# Designing a nanobody against PRTRC system protein C

The starting design is a nanobody (VHH) of 123 residues that rests its CDR2 and CDR3 loops on a largely nonpolar patch of PRTRC system protein C from Acidithiobacillus. Every structure and outcome discussed here is computed rather than measured.

Target sequence: MSIQVQQMERIFKFNGVRLPDPNPQLDIDGVRDLYASQYPELASASMRTETVKDRLLVTFEKVIGHKG

Starting design: QVQLQESGGGLVQAGGSLRLSCTASGRTDSIKVIGWFRQAPGKDREFVAAILWLIGVTDNAGSVKGRFTISRDNAKNTVYLQMNSLKPEDTAVYYCAAGEGLFGDEAENYDYWGQGTQVTVSS

Predicted structure:
């Protein structure tokens, strides 16, 4: 038995498109950095997270010179 | 400008294994994702698996998860689909597809297509 199986399924999105979870052991910053190797616009993307039906939804948003 | 050639299809007994290959040629520098789709007689084309070209991240359709593995050999511009524990319902024409955009599990996400290779799983 692992530590209460806290690992929530993660859903990653960019531009409305689902991206596969590349490695459950990477935190969401690590996931963005990995994808930035293939999609350079993600290198500076902001991340928004929310919980939906016991899943973590992580949305990458391209920052165009302003962030709140 | 991008050509995809599948190989490795054939007849195999249920429970067996096959390894499909997809070799890309031409202007391959724009490819971002390679995927496998399949189409059984009388059915719509179905997503099987995809791999991101540069970083090697993969995803599989739920129906083949745990049985099929997609991988890439960068030196050969080749993507493989290892199919294990094959079932008669896996019988289909398998298509390799390449896209220049983001990952997708829908056929319209892919810009280039191979001719297909037949996989037949006998019981």
């Amino acid at each position: 038995m692992s530590i209460q199986v806290q690992q929530m399924e993660r859903i990653f999105k960019f531009n409305g498109v689902r991206l596969p979870d590349p490695n459950p052991q990477l935190d969401i910053d690590g996931v963005r950095d990995l994808y930035a190797s293939q999609y350079p616009e993600l290198a500076s993307a902001s991340m928004r997270t929310e919980t939906v039906k016991d899943r973590l939804l992580v949305t990458f948003e391209k920052v165009i010179g302003h962030k709140g | 400008q991008v050509q995809l050639q599948e190989s490795g299809g054939g007849l195999v007994q249920a429970g067996g294994s096959l390894r499909l290959s997809c070799t890309a040629s031409g202007r391959t520098d724009s490819i971002k994702v390679i995927g496998w789709f399949r189409q059984a007689p009388g059915k719509d084309r179905e997503f099987v698996a995809a791999i991101l070209w540069l970083i090697g991240v993969t995803d599989n359709a739920g129906s083949v998860k745990g049985r099929f593995t997609i991988s890439r050999d960068n030196a050969k511009n080749t993507v493989y689909l290892q199919m294990n524990s094959l079932k008669p319902e896996d019988t289909a024409v398998y298509y390799c597809a390449a896209g220049e955009g983001l990952f997708g599990d829908e056929a319209e996400n892919y810009d280039y297509w191979g001719q297909g290779t037949q996989v037949t799983v006998s019981s």

Numbering is sequential along each chain and follows no antibody scheme. In the binder's CDR2, Leu52, Leu54 and Ile55 lie against a target helix bearing Leu34, Tyr35 and Gln38, while Val57 and Asp59 meet the target loop around Pro20. From CDR3, Leu102 reaches the target's Phe14, Val17 and Tyr39, and Phe103 meets Pro20. Backbone hydrogen bonds link binder Lys32 and Leu54 to target Gln38, and binder Gly101 to target Tyr39.

All substitutions are in the binder. Each variant is made from, and compared with, the best design so far, called the working design.

## 1. Positions 52, 57, 101 and 103

The variant p.Leu52Pro/p.Val57Ala/p.Gly101Ser/p.Phe103Leu is predicted to bind worse and is set aside. It cannot be placed reliably on the target, so its contacts are unknown. Leu52 lay against target Tyr35, and Val57 and Phe103 against target Pro20. Shrinking all three may remove too much nonpolar surface, though the serine could also contribute.

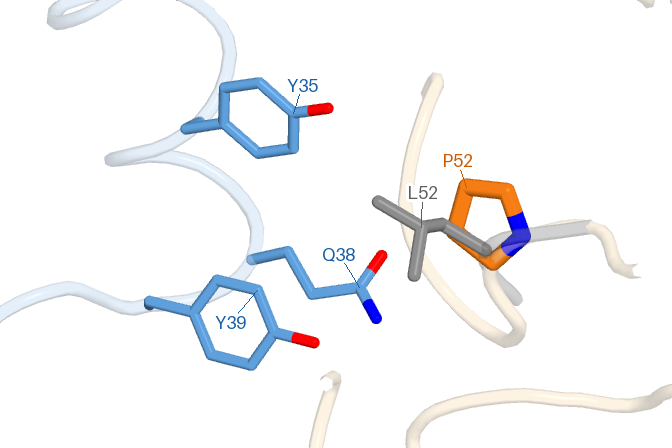
The p.Leu52Pro site near target Tyr35, Gln38 and Tyr39, with the variant laid onto the earlier design's pose (old side chain gray, new one orange, target residues blue). In every panel, a dashed line is a polar contact in that particular model; the text follows the consensus of the predictions, so the two can differ.

## 2. Positions 52 and 102

With p.Leu52Phe/p.Leu102Phe, the nanobody is predicted to bind far better, and this becomes the working design. Phe52 keeps target Tyr35 and adds Pro20, Gln38 and Tyr39. Phe102 keeps target Phe14 and Tyr39, exchanging Val17 for Leu19 and Leu42. Broad, flat rings plausibly fill this aromatic and aliphatic surface more completely than leucines, but their separate shares are unknown.

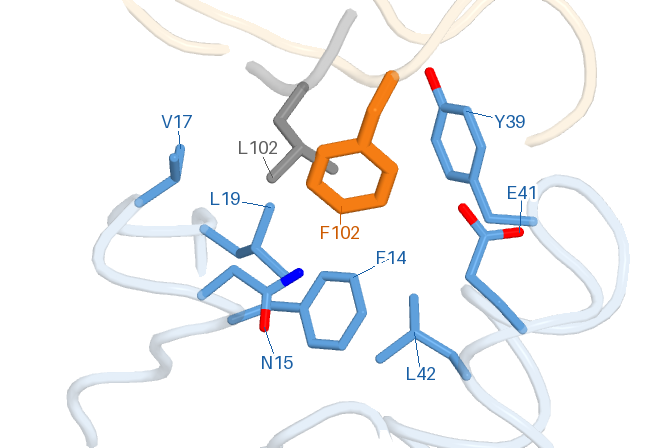
The p.Leu102Phe site among target Phe14, Val17, Leu19, Tyr39 and Leu42.

## 3. Positions 34, 52, 104 and 109

The combination p.Ile34Met/p.Phe52Pro/p.Gly104Ser/p.Asn109Ser underperforms badly in silico and is dropped. No dependable binding geometry emerges. Of the replaced residues, only Phe52 had steady target contacts, making it the leading suspect: proline lacks its reach and also constrains the backbone.

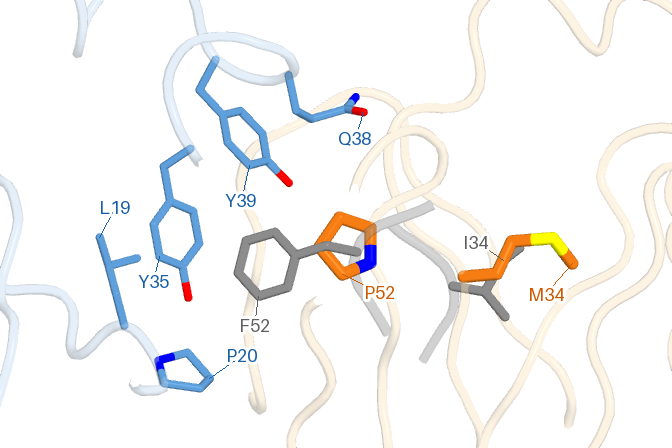
The p.Phe52Pro and p.Ile34Met sites, with target Pro20, Tyr35, Gln38 and Tyr39.

## 4. Positions 59 and 105

The pair p.Asp59Thr/p.Asp105Glu is predicted to be beneficial and is carried forward. In the preceding design, Asp59 formed a salt bridge with target Arg18 and touched Pro20; threonine keeps only the Pro20 contact. Neither residue at 105 engages the target steadily. The contacts do not explain the gain, but they suggest that the salt bridge is dispensable.

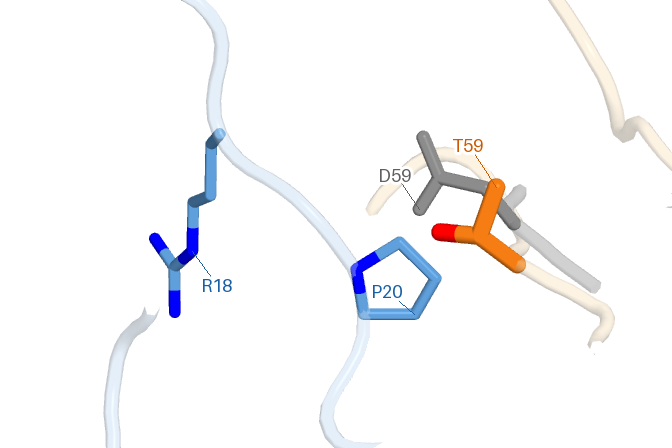
The p.Asp59Thr site beside target Arg18 and Pro20.

## 5. Positions 30 and 33

In CDR1, p.Ser30Gly/p.Val33Ile is predicted to be neutral, so the working design stays. Position 30 has no lasting target contact in either form, and isoleucine at 33 only grazes target Gln38 and Tyr39, as valine did. Modest changes at this rim seem to matter little.

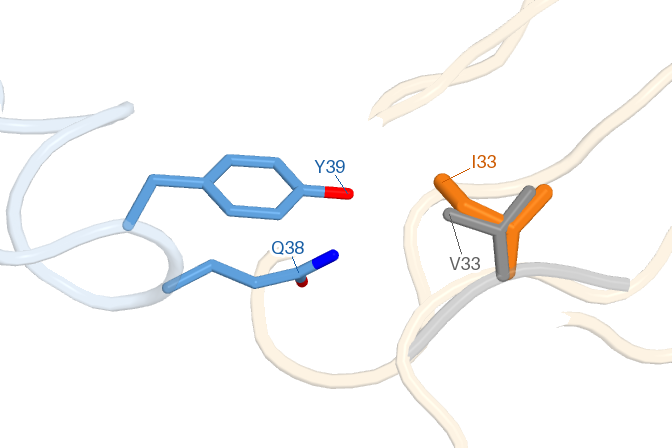
The p.Val33Ile site near target Gln38 and Tyr39.

## 6. Positions 58, 59, 101 and 102

The variant p.Thr58Tyr/p.Thr59Asp/p.Gly101Ser/p.Phe102Met is predicted to bind far worse and is not kept. Its placement is uncertain. Flexible methionine replaces the ring that lay against target Phe14, Leu19, Tyr39 and Leu42, and serine adds a side chain where Gly101 bonded to Tyr39. Either could hurt, as could the changes beside target Pro20.

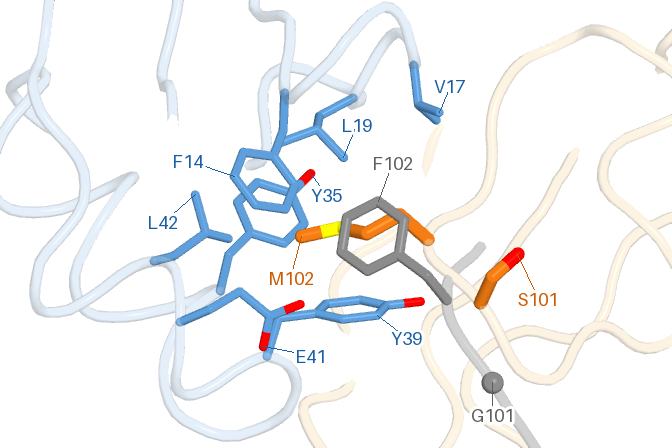
The p.Phe102Met and p.Gly101Ser sites, with target Phe14, Leu19, Tyr39 and Leu42.

## 7. Positions 102 and 111

Introducing p.Phe102Leu/p.Asp111Gln is predicted to diminish binding, and the working design is unchanged. Leucine returns to target Phe14, Val17 and Tyr39, giving up Leu19 and Leu42. Position 111 makes no steady contact before or after, so the loss probably reflects the smaller side chain at 102.

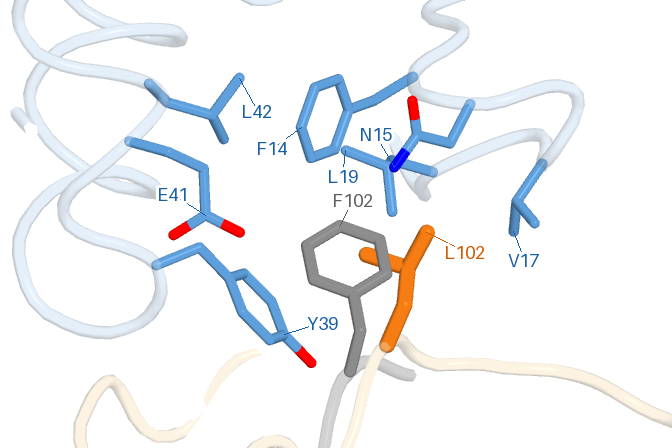
The p.Phe102Leu site among target Phe14, Val17, Leu19, Tyr39 and Leu42.

## 8. Positions 101 and 102

The double substitution p.Gly101Pro/p.Phe102Tyr is far inferior by the score and is discarded. The backbone at 101 still bonds to target Tyr39. Tyr102 retains target Phe14 and Tyr39 and gains a hydrogen bond to Asn15, but leaves Leu19 and Leu42. Its hydroxyl may draw the ring away from these leucines, or proline may strain the loop.

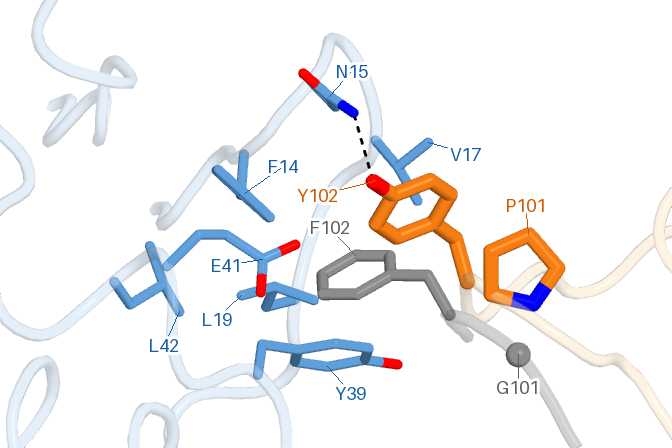
The p.Phe102Tyr and p.Gly101Pro sites, with target Phe14, Asn15, Leu19, Tyr39 and Leu42.

## 9. Positions 52 and 55

For p.Phe52Glu/p.Ile55Leu, the prediction is much worse binding, and neither change is retained. The complex has no trustworthy arrangement. Glutamate brings a charge to where Phe52 met target Pro20, Tyr35, Gln38 and Tyr39, and burying it would probably be costly. Leucine is a milder change, though it may fit target Leu34 and Tyr35 differently from Ile55.

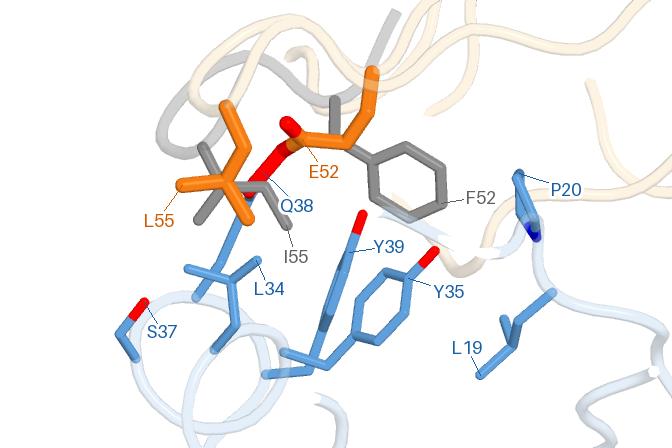
The p.Phe52Glu and p.Ile55Leu sites, with target Pro20, Leu34, Tyr35, Gln38 and Tyr39.

## 10. Positions 55 and 102

Together, p.Ile55Thr/p.Phe102Pro are predicted to be strongly deleterious and are left behind. The model gives no convincing placement. Threonine offers target Leu34 and Tyr35 less nonpolar surface than isoleucine, and proline is unlikely to span the CDR3 site from target Phe14 to Leu42. Both loops may therefore lose their grip.

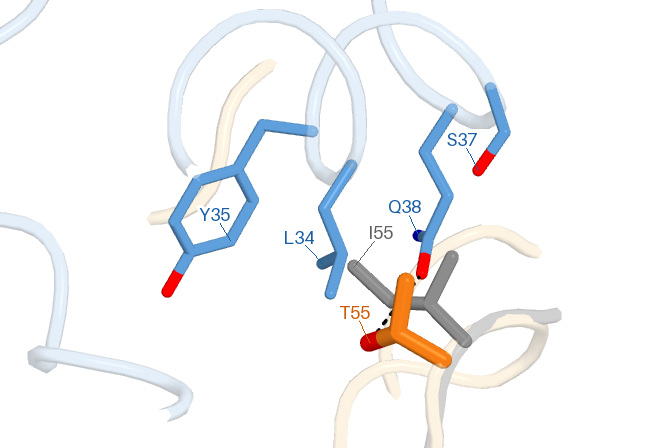
The p.Ile55Thr site near target Leu34, Tyr35, Ser37 and Gln38.

## 11. Positions 33 and 58

The variant p.Val33Phe/p.Thr58Asp underperforms by a wide margin in silico and is rejected. Both positions remain marginal, with Phe33 brushing target Tyr39 and Asp58 brushing Pro20. Elsewhere, binder Ile55 trades its backbone hydrogen bond to target Gln38 for packing against it, and Phe102 shifts from target Leu19 toward Asn15. Bulk or charge at the rim may thus disturb the central contacts indirectly.

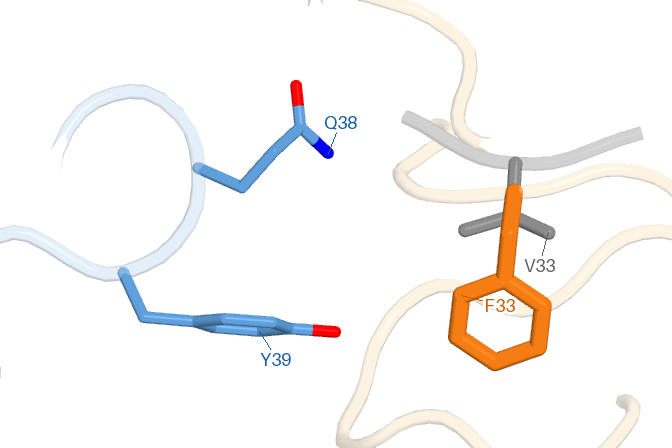
The p.Val33Phe site near target Gln38 and Tyr39.

## 12. Positions 55 and 101

With p.Ile55Lys/p.Gly101Ser, binding is predicted to be far worse, so the working design stands. The nanobody's position is unresolved. Lysine puts a flexible, charged chain where isoleucine covered target Leu34 and Tyr35, and serine may crowd the backbone's approach to target Tyr39. Their effects cannot be separated.

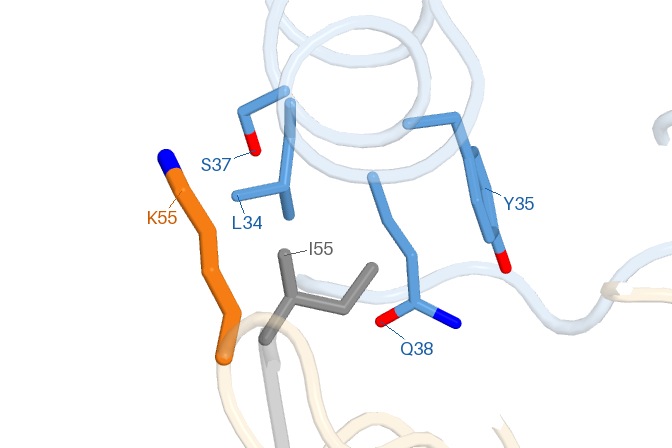
The p.Ile55Lys site near target Leu34, Tyr35 and Gln38, with the variant laid onto the earlier design's pose.

## 13. Positions 52 and 102

The aromatic exchanges p.Phe52Tyr/p.Phe102Trp are predicted to diminish binding sharply and are not adopted. No reliable complex is obtained. Tyrosine adds a hydroxyl at the site between target Pro20 and Tyr35, while tryptophan brings a larger ring to Phe14 and Leu42. Aromatic character alone appears insufficient, and at least one site may be selective for size or polarity.

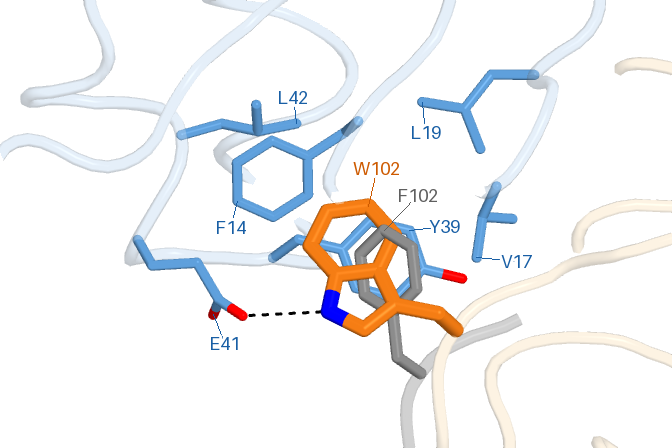
The p.Phe102Trp site among target Phe14, Leu19, Tyr39 and Leu42.

## 14. Positions 52 and 102

By the score, p.Phe52Met/p.Phe102Leu is far inferior, and both phenylalanines stay. Met52 keeps target Pro20, Tyr35 and Gln38 but loses Tyr39, while Leu102 again exchanges target Leu19 and Leu42 for Val17. New packing of binder Ile55 against Gln38, and of Phe103 against Pro20, does not compensate. The drop exceeds that of variant 7, suggesting that the ring at 52 matters too.

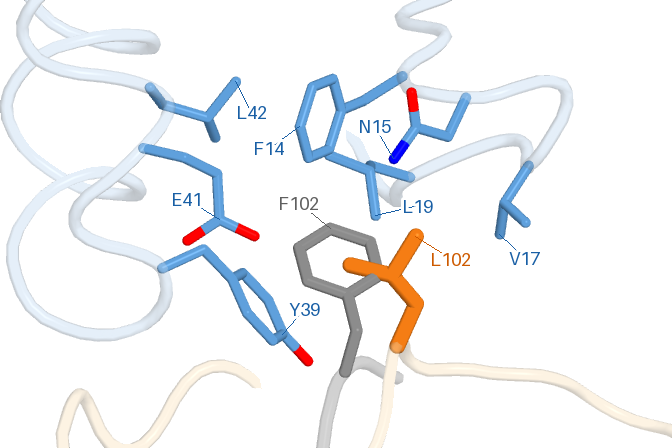
The p.Phe102Leu site, with target Phe14, Val17, Leu19, Tyr39 and Leu42.

## 15. Positions 33 and 52

The pair p.Val33Phe/p.Phe52Met is predicted to bind much worse and goes no further. Methionine now holds only target Pro20 and Tyr35, losing Gln38 and Tyr39, and Phe33 merely skims Tyr39. A ring at the rim apparently cannot replace one at the centre, and may itself be harmful.

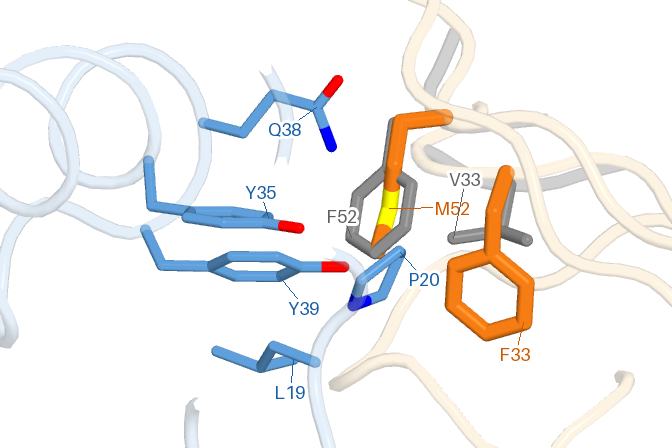
The p.Phe52Met and p.Val33Phe sites, with target Pro20, Tyr35, Gln38 and Tyr39.

## 16. Positions 30, 54, 99 and 104

The variant p.Ser30Gly/p.Leu54Ile/p.Gly99Leu/p.Gly104Ser is predicted to boost binding and becomes the working design. Ile54 preserves leucine's packing and backbone hydrogen bond with target Gln38, while the other three positions have no steady target contact. Binder Phe103 gains contact with target Leu19. Replacing two glycines might steady CDR3 in a useful shape, but no single substitution can be credited.

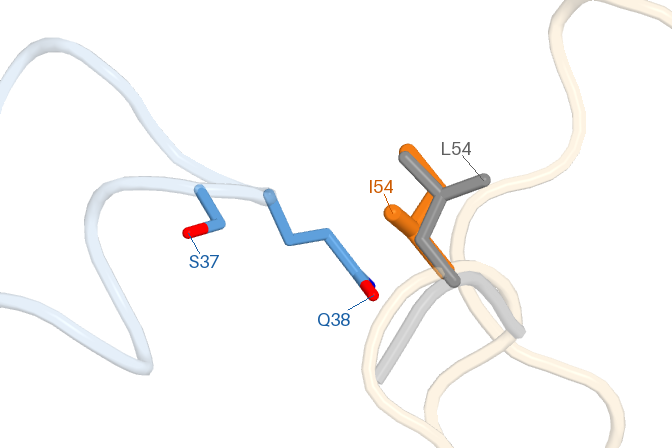
The p.Leu54Ile site beside target Ser37 and Gln38.

## 17. Positions 32, 57, 101 and 102

The set p.Lys32Val/p.Val57Tyr/p.Gly101Trp/p.Phe102His is predicted to be highly deleterious and is dropped. Its docking is too uncertain to interpret. Lys32 had engaged target Gln38 and Tyr39, and Val57 lay against Pro20 and Pro22. Besides altering these, the variant puts bulky tryptophan beside target Tyr39 and polar histidine into the nonpolar site at 102, any of which might disrupt the fit.

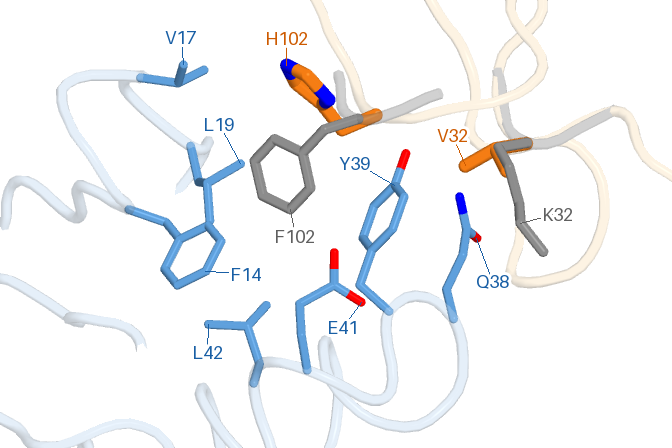
The p.Phe102His and p.Lys32Val sites, with target Phe14, Gln38, Tyr39 and Leu42 and the variant laid onto the earlier design's pose.

## 18. Positions 52 and 53

In silico, p.Phe52Thr/p.Trp53Leu underperforms heavily, leaving the working design in place. Phe52 reached target Leu19, Pro20, Tyr35, Gln38 and Tyr39, whereas threonine retains only Gln38. Position 53 grazes Gln38 either way. Binder Phe102 also loses target Leu42, while Ile55 picks up packing with Gln38 and Phe103 with Pro20. The underfilled site at 52 is the likeliest cause.

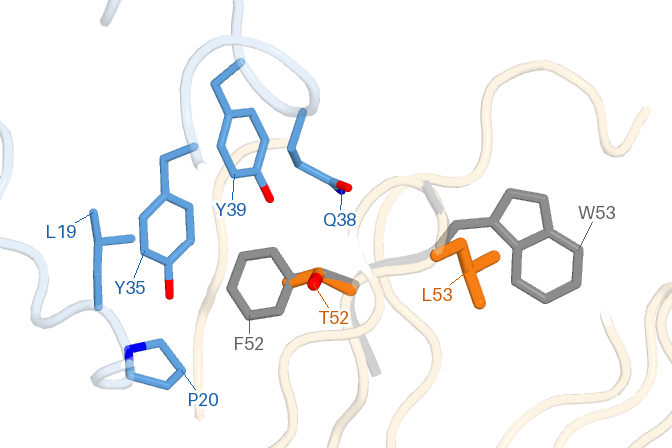
The p.Phe52Thr and p.Trp53Leu sites, with target Leu19, Pro20, Tyr35, Gln38 and Tyr39.

## The resulting design

The best design overall is variant 16, which also carries the substitutions of variants 2 and 4. It is predicted to bind far better than the starting design, with moderate confidence in the modelled interface.

Final sequence: QVQLQESGGGLVQAGGSLRLSCTASGRTDGIKVIGWFRQAPGKDREFVAAIFWIIGVTTNAGSVKGRFTISRDNAKNTVYLQMNSLKPEDTAVYYCAALEGFFSEEAENYDYWGQGTQVTVSS

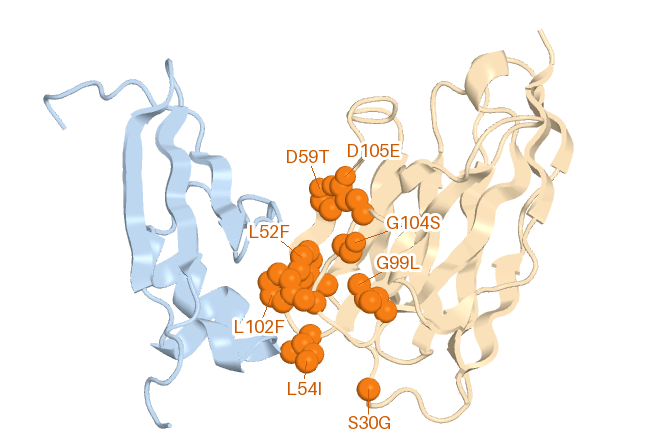
The whole final complex, with the target pale blue, the binder pale orange and side chains that differ from the start as orange spheres.

## What this target wants from a binder

The predictions favor phenylalanine at binder positions 52 and 102. Phe52 spans target Leu19, Pro20, Tyr35, Gln38 and Tyr39, and Phe102 covers Phe14, Val17, Leu19, Tyr39 and Leu42. Every variant replacing either fares worse, although always with other changes present.

Around these rings, the favored design keeps branched side chains in CDR2: Ile54 against target Gln38, Ile55 against Leu34 and Tyr35, and Val57 and Thr59 beside Pro20. In CDR3, it keeps glycine at 101 and Phe103 against target Leu19. Backbone hydrogen bonds tie binder positions 32, 54 and 55 to target Gln38, and 101 and 103 to Tyr39, while a salt bridge to target Arg18 appears unnecessary.

The predictions argue against shrinking either central ring, enlarging Gly101, placing a bulky ring at 33, or introducing charge, polarity or proline at the nonpolar contacts made by 52, 55 and 102.